The target is a Reelin domain-containing protein, possibly just one domain of it.

Target sequence: MISKLLVALVLCWGVQSFPDGAPIDTCVKERQNQPNHGQHRTQPISSLPYRVVASSMLFGPNTPITVTIEGAETFKGFFLQARSIDTDQWIGTWENAPNTTIHPECSSITHADPKEKLRAVLLWRAPPDAQGRVYFTGTVLKNYSTFWSNLIAEAPQDAAQLQILG

Starting minibinder: DDDEEYYNNTVSVVYLKDGYLRQMEITFDKPMTKKELKKEGKKEFKKEAKDVEEYKIIVRYLN

Predicted starting complex, target first:
Amino acid sequence: MISKLLVALVLCWGVQSFPDGAPIDTCVKERQNQPNHGQHRTQPISSLPYRVVASSMLFGPNTPITVTIEGAETFKGFFLQARSIDTDQWIGTWENAPNTTIHPECSSITHADPKEKLRAVLLWRAPPDAQGRVYFTGTVLKNYSTFWSNLIAEAPQDAAQLQILG
Amino acid sequence: DDDEEYYNNTVSVVYLKDGYLRQMEITFDKPMTKKELKKEGKKEFKKEAKDVEEYKIIVRYLN
């Protein structure tokens, strides 16, 4: 008897649906936007010494949006994630930048060096076949014990009208 | 999934006002479930919100 060891690679797919509460992995844990710094807690947003600003909240296909973190105080790190305002799902991609790490699976970018910075400029790009509204959320870390999580970048509404869905 | 919630007393609201997307943080004096935070956050935001074009309650767990 000759066994045919043809490995039938039947990788039909995993149907992935990522509403809020997706399965646990690097980016979907409830605390993914918050560093695990022992007993240290996020600072109140009222004490934030930085501005986190996106150049727009509106996108069409391949629209670039710049997200800037800056202030009079230095910061050592950040984590930023892009989400659709309308669906709250991850959306779009980040472009490579020096000393950053991109997590494409959850539309996120983080700083990869511990140096003190006064400014970071990051480029996000909308999907090629979509239009909509985006917001950027994340953490800015001054040092191990001092960070601001659940930040949402400010952004101007484009003069081209906001489409309001429900 | 959401039934095993961390105790949390803080909610973010993303809103549109005067042509800008902005954030408000609302903190309560007791821990709440995700559903309670959405409900109470909306209630508190409406008390403070003037001339807001649109808003969305975003609950994120803080530890």
């Amino acid at each position: 008897m000759i066994s045919k060891l043809l490995v039938a690679l039947v990788l039909c797919w995993g149907v992935q649906s990522f509403p809020d509460g997706a399965p646990i992995d690097t980016c979907v844990k409830e605390r993914q936007n918050q560093p695990n710094h022992g007993q240290h807690r996020t600072q109140p947003i009222s004490s934030l010494p930085y501005r986190v600003v996106a150049s727009s909240m509106l996108f069409g296909p391949n629209t670039p949006i710049t997200v800037t973190i800056e202030g009079a105080e230095t910061f050592k790190g950040f984590f930023l994630q892009a989400r659709s305002i309308d669906t709250d799902q991850w959306i779009g991609t980040w472009e490579n930048a020096p000393n950053t790490t991109i997590h494409p699976e959850c539309s996120s970018i983080t700083h990869a060096d511990p140096k003190e910075k006064l400014r970071a400029v990051l480029l996000w790009r909308a999907p090629p076949d979509a239009q909509g509204r985006v917001y950027f959320t994340g953490t800015v870390l001054k040092n191990y014990s001092t960070f601001w999580s659940n930040l949402i970048a400010e952004a101007p509404q484009d003069a081209a009208q906001l489409q309001i869905l429900g | 999934d959401d039934d095993e919630e961390y105790y949390n007393n803080t909610v973010s609201v993303v809103y549109l006002k005067d042509g800008y997307l902005r954030q408000m943080e609302i903190t309560f004096d007791k821990p709440m479930t995700k559903k309670e935070l959405k409900k109470e956050g909306k209630k508190e935001f409406k008390k403070e919100a003037k001339d807001v074009e649109e808003y969305k309650i975003i609950v994120r767990y803080l530890n």

Every structure and outcome here is computed, and none rests on a binding measurement.

Round 1 makes Q23D+L62M in the starting design, our initial running best. Binder Gln23, on strand 2, lies against target Ile45, Leu151 and Ile152 and hydrogen-bonds to the target backbone at Asn150 and Ile152. Binder Leu62, in the C-terminal tail, rests on target Thr42. The prediction is greatly weakened binding, so the pair is dropped.

The binder repositions, with its Asp23 touching only target Ile152 and its Met62 moving to target Asn150. Aspartate is shorter than glutamine and lacks its amide donor, a likely cost, though this round cannot separate the two mutations.

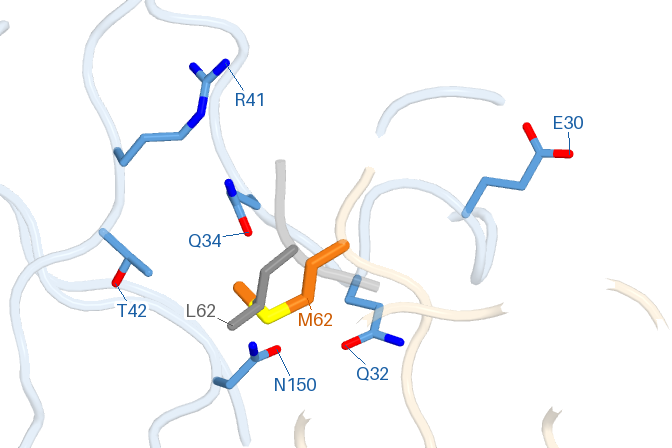
L62M near target Arg41, Thr42 and Asn150, with the old side chain gray, the new one orange and target residues blue. Each close-up shows one of several predicted models, with close polar atoms joined by dashes; some don't hold up in repeat predictions, and the text doesn't count them.

Round 2 tries E53L, on strand 3, where the binder's glutamate only grazes target Gln157. Predicted binding strength seems level with the running best, which stays. The leucine finds no lasting partner, so this position probably contributes little.

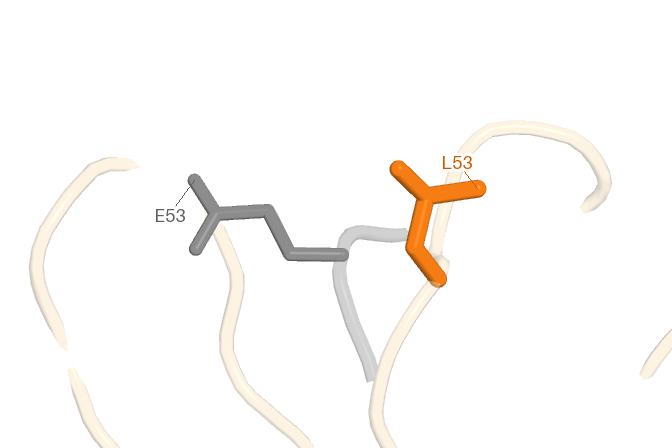
E53L, with the old binder laid onto the new pose and no target residue near enough to draw.

Round 3 combines G19V+K56R. Binder Gly19, in the loop before strand 2, makes a backbone hydrogen bond with target Gln157, while binder Lys56 on strand 3 touches target Asp88. Swapped into the running best, the pair impairs predicted binding and is set aside.

Binder Val19 keeps the backbone bond and leans on target Gln157 and Gln161. Binder Arg56 gains a salt bridge to target Asp88 and a hydrogen bond to the backbone of target Ile85. These gains do not explain the decline. Perhaps the loop needs glycine's flexibility, or it matters that binder Leu21 loses touch with target Ile85.

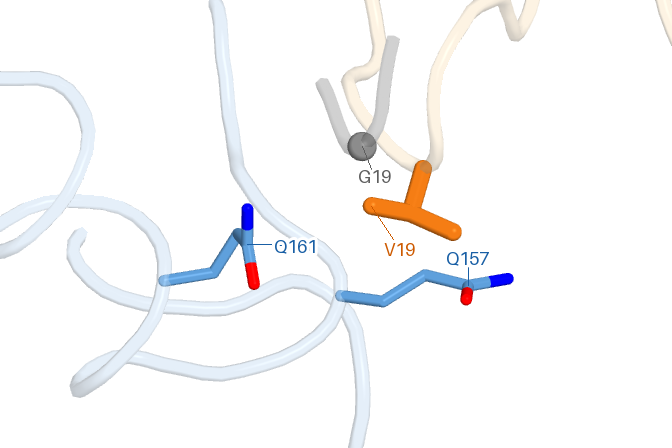
G19V beside target Gln157 and Gln161.

Round 4 tests N63Y. The binder's last residue, Asn63, touches and hydrogen-bonds to target Arg31 and makes a backbone-mediated bond with target Arg41. Should the binder carry N63Y, its affinity is expected to hold steady, and the running best stands. The binder settles differently, its tyrosine just brushing target Glu30 and Arg31, which suggests the terminal hydrogen bonds are dispensable.

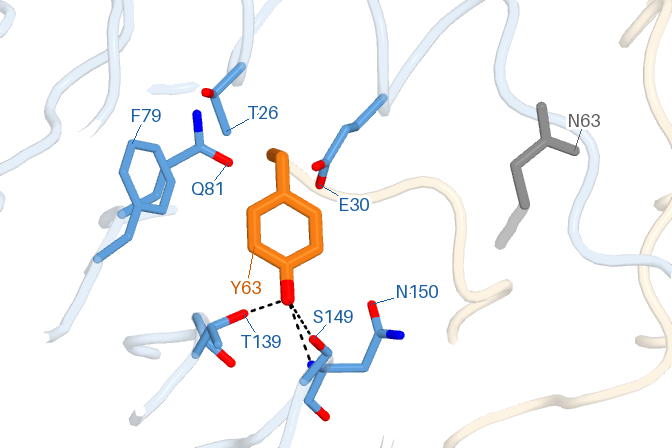
N63Y near target Glu30, Phe79 and Asn150, with the old binder laid onto the new pose.

Round 5 applies Y20D+L21V to strand 2. Binder Tyr20 covers target Ala155 and Pro156. Binder Leu21 sits against target Met57, Ile85 and Tyr135 and pairs its backbone with target Ala155. Modelled binding is much weaker than for the running best, and the pair is discarded.

The variant cannot be placed reliably on the target, so its contacts are unknown. Replacing a ring with a charge and shortening its neighbour plausibly removes too much hydrophobic surface, but either mutation could dominate.

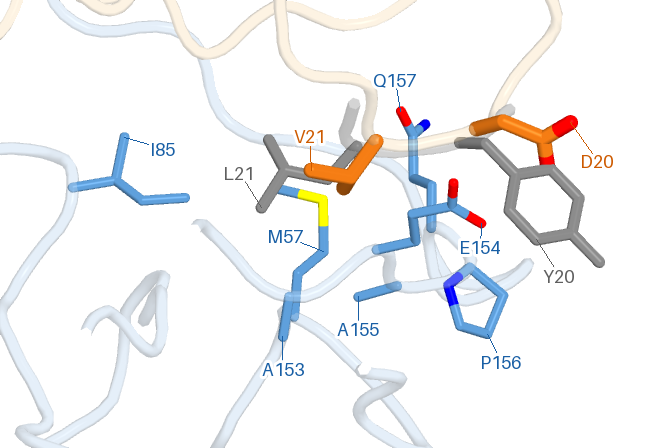
Y20D+L21V laid onto the earlier design's pose, near target Met57, Ile85, Ala155 and Pro156.

Round 6 pairs R22N+L62M. Binder Arg22 on strand 2 lightly touches target Glu154, and binder Leu62 rests on target Thr42. Computed binding strength seems to match the running best, so nothing is carried forward. Both replacements keep those contacts. Since methionine is tolerated here, Q23D becomes the likelier cause of the loss in round 1.

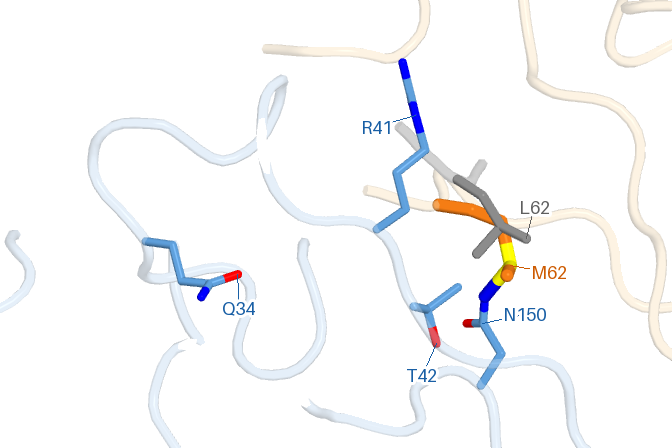
L62M beside target Gln34, Arg41, Thr42 and Asn150.

Round 7 introduces L21F+K34A. Binder Leu21 occupies the patch formed by target Met57, Ile85 and Tyr135, whereas binder Lys34, in the helix, has no regular target partner. Put into the running best, these mutations sharply impair predicted binding and are not kept.

Binder Phe21 retains the leucine's contacts and adds target Ile152, Ala34 remains unengaged, and binder Arg60 leaves target Asn150. The contacts hardly account for so large a drop. With round 5, the result suggests a site suited to leucine's size and shape, although neither round changes position 21 alone.

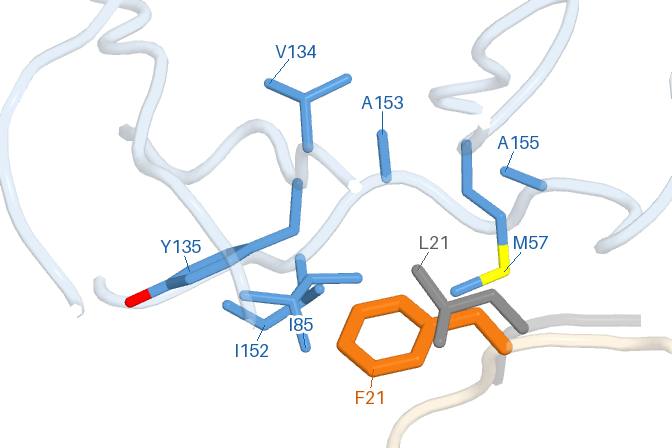
L21F among target Met57, Ile85, Tyr135 and Ile152.

Round 8 makes L62Q, at the binder leucine that rests on target Thr42. With this mutation, affinity is predicted to rise, and the variant becomes the running best.

The glutamine still touches target Thr42, while binder Asn63 stops leaning on target Arg31, so the contacts offer no clear reason. A polar amide may suit these polar surroundings better than leucine or methionine does.

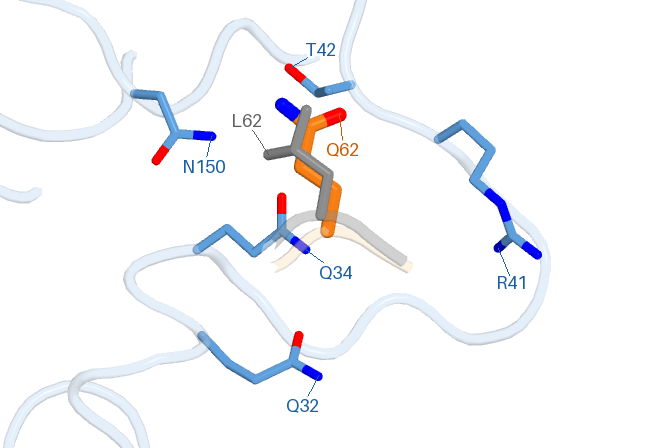
L62Q near target Gln32, Gln34, Arg41 and Thr42.

Round 9 tries G19K+Q23I. Binder Gly19 bonds to the backbone of target Gln157, and binder Gln23 to that of target Asn150 and Ile152. The prediction is far weaker binding than for the running best, which remains in place.

No trustworthy complex emerges. Isoleucine cannot make glutamine's side-chain hydrogen bonds, and lysine restricts a backbone that glycine leaves flexible. Both positions also changed in earlier losing pairs, so either could be responsible.

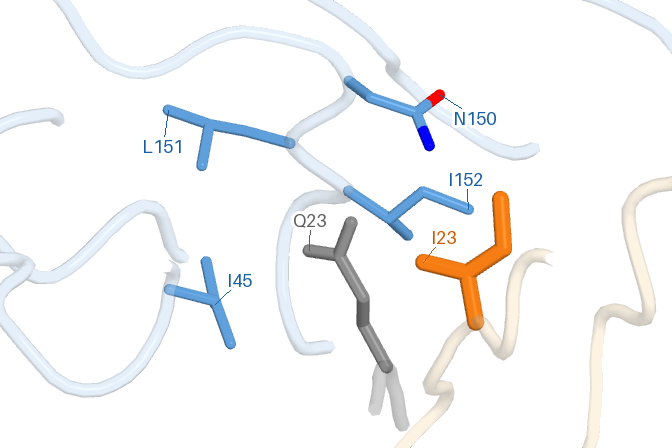
Q23I beside target Ile45, Asn150, Leu151 and Ile152.

Round 10 tests N9R, at a binder loop residue that makes no consistent contact with the target. Predicted binding strength seems even with the running best, and the mutation is left out. The binder moves and its Ile58 meets target Tyr135, but the arginine finds no partner, which probably explains the neutral result.

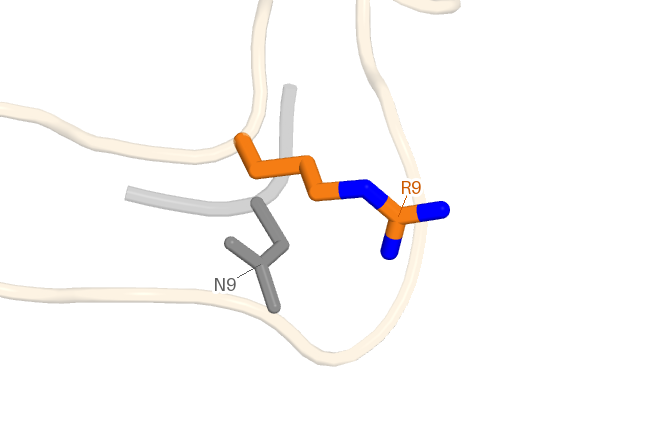
N9R, with no target residue close enough to draw.

Round 11 makes E25A on strand 2, where the binder's glutamate lies against target Ile45 and hydrogen-bonds to its backbone. Swapped in, it leaves modelled binding essentially unaltered, so the running best stays. Alanine keeps the contact but loses the bond, which therefore appears to add little.

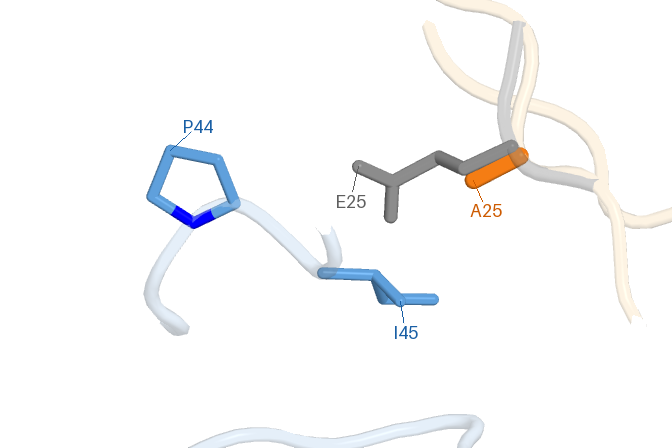
E25A next to target Pro44 and Ile45.

Round 12 combines E25Q+E54D. Binder Glu25 touches and bonds to target Ile45. Binder Glu54, on strand 3, forms a salt bridge with target Arg133 near the like-charged target Asp86. Should the binder carry both, its predicted affinity holds steady, and neither is adopted.

In a rearranged complex, binder Gln25 still touches target Ile45 but bonds to the backbone of target Ser149 and Asn150, and binder Asp54 preserves the salt bridge. These conservative replacements seem to do equivalent work.

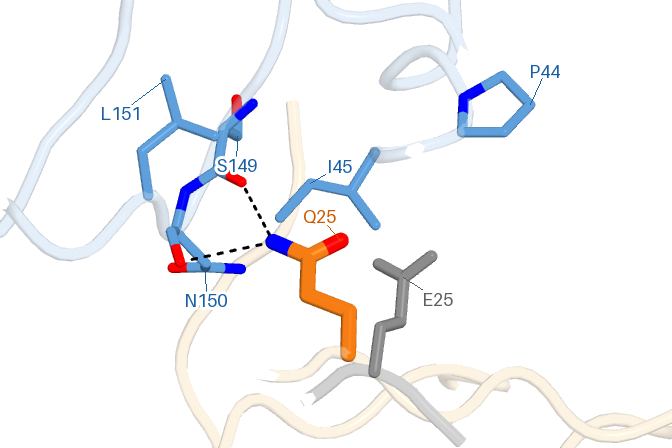
E25Q near target Ile45, Ser149 and Asn150.

Round 13 introduces V14M+Y20W. Binder Val14 on strand 1 touches target Ile152, and binder Tyr20 covers target Ala155 and Pro156. Computed binding is improved, and this variant takes over as the running best, with L62Q retained.

Binder Met14 reaches target Ile85 and Tyr135 as well as Ile152, while binder Trp20 extends its coverage to target Glu154. Both probably bury more surface, the flexible methionine in a hydrophobic patch and the broad indole along the target chain. Neither is tested alone, so the credit belongs to the pair.

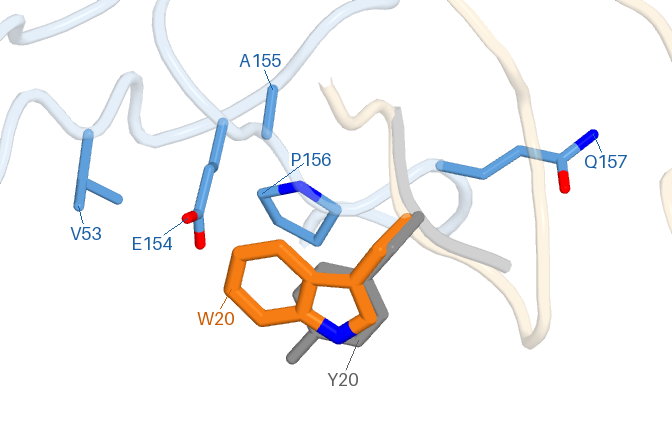
Y20W against target Glu154, Ala155 and Pro156.

Round 14 applies S12T+I58L. Binder Ser12 on strand 1 skims target Asn150, and binder Ile58 on strand 3 leans on target Tyr135. Predicted binding strength seems level with the running best, so the pair is dropped. Binder Thr12 brushes target Asn150 and Ile152, and binder Leu58 only grazes target Tyr135 and Ile152. Binder Leu21 picks up target Tyr135, perhaps compensating.

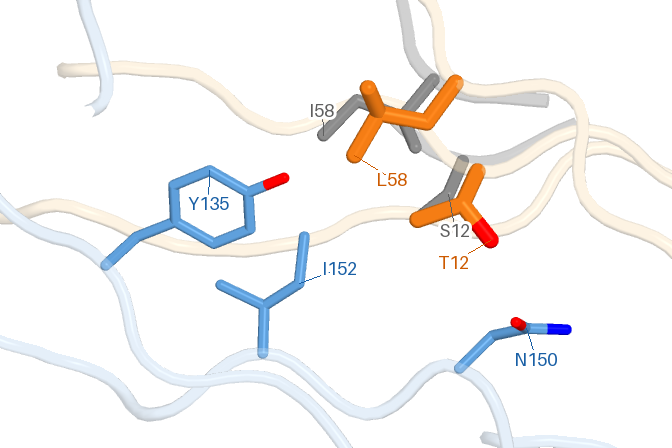
S12T+I58L near target Tyr135, Asn150 and Ile152.

Round 15 pairs N9R+S12T, at the binder's unengaged Asn9 and its Ser12, which skims target Asn150. Added to the running best, they make no real difference to predicted binding and are not retained. Binder Arg9 remains free, and binder Thr12 settles against target Ile152 while binder Leu21 loses target Ile85. A small gain and a small loss may cancel.

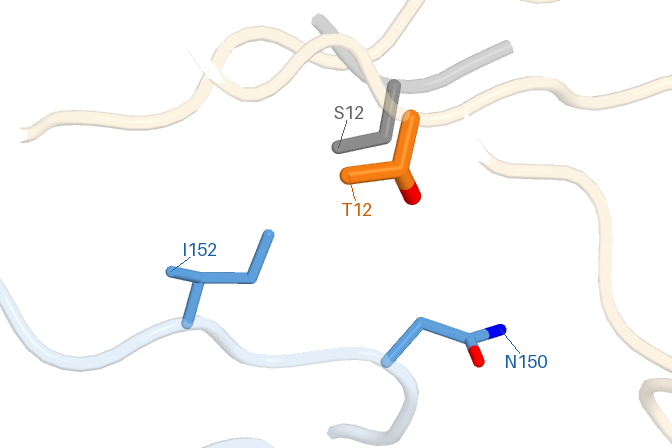
S12T beside target Asn150 and Ile152.

Round 16 makes I26V+Y61P. Binder Ile26 on strand 2 has no persistent target contact. Binder Tyr61, in the tail, lies against target Arg31 and makes a backbone-mediated bond with target Gln34. With these mutations, affinity is expected to stay about the same, and the running best stands. Binder Val26 stays clear of the target and binder Pro61 only brushes target Arg31, suggesting again that the tail's individual contacts are expendable.

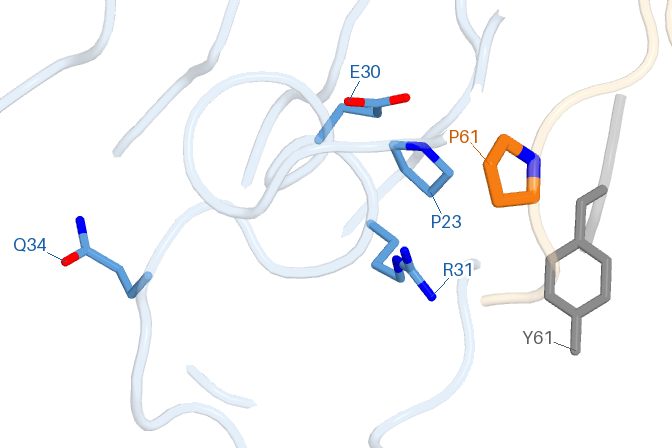
Y61P near target Glu30, Arg31 and Gln34.

The overall best is the round 13 design, carrying V14M+Y20W+L62Q. Its interface is modelled with confidence, and it is predicted to bind far better than the start.

Final sequence: DDDEEYYNNTVSVMYLKDGWLRQMEITFDKPMTKKELKKEGKKEFKKEAKDVEEYKIIVRYQN

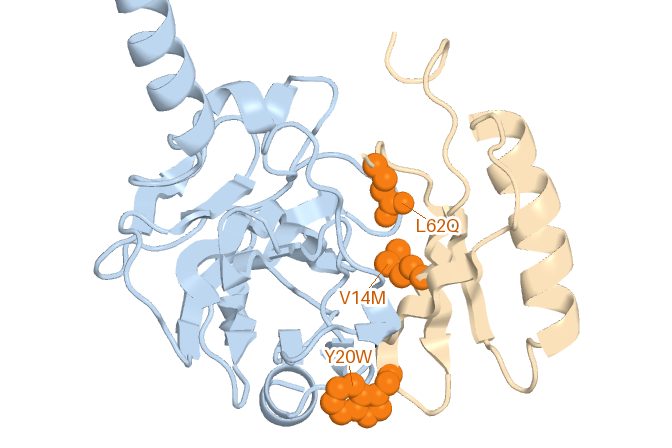
The final complex, with the target pale blue, the binder pale orange and side chains that differ from the start as orange spheres.

For this target, the predictions favor an interface centred on binder strand 2 and its neighbours. They favor methionine at 14 and leucine at 21 against the hydrophobic surface around target Ile85, together with a large aromatic at 20 over target Glu154 to Pro156. Glutamine at 23 supplies hydrogen bonds to the target backbone at Asn150 and Ile152, and glycine is the safest choice at 19.

Further out, the best design keeps binder Leu16 on target Met57 and salt bridges from binder Glu54 and Lys56 to target Arg133 and Asp88. Polar glutamine is preferred at binder position 62, while positions 9, 12, 22, 25, 26, 53, 58, 61 and 63 tolerate the replacements tried. The predictions argue against side chains at 19, aspartate at 20, valine or phenylalanine at 21, and aspartate or isoleucine at 23, with the caution that each was tested only alongside another mutation.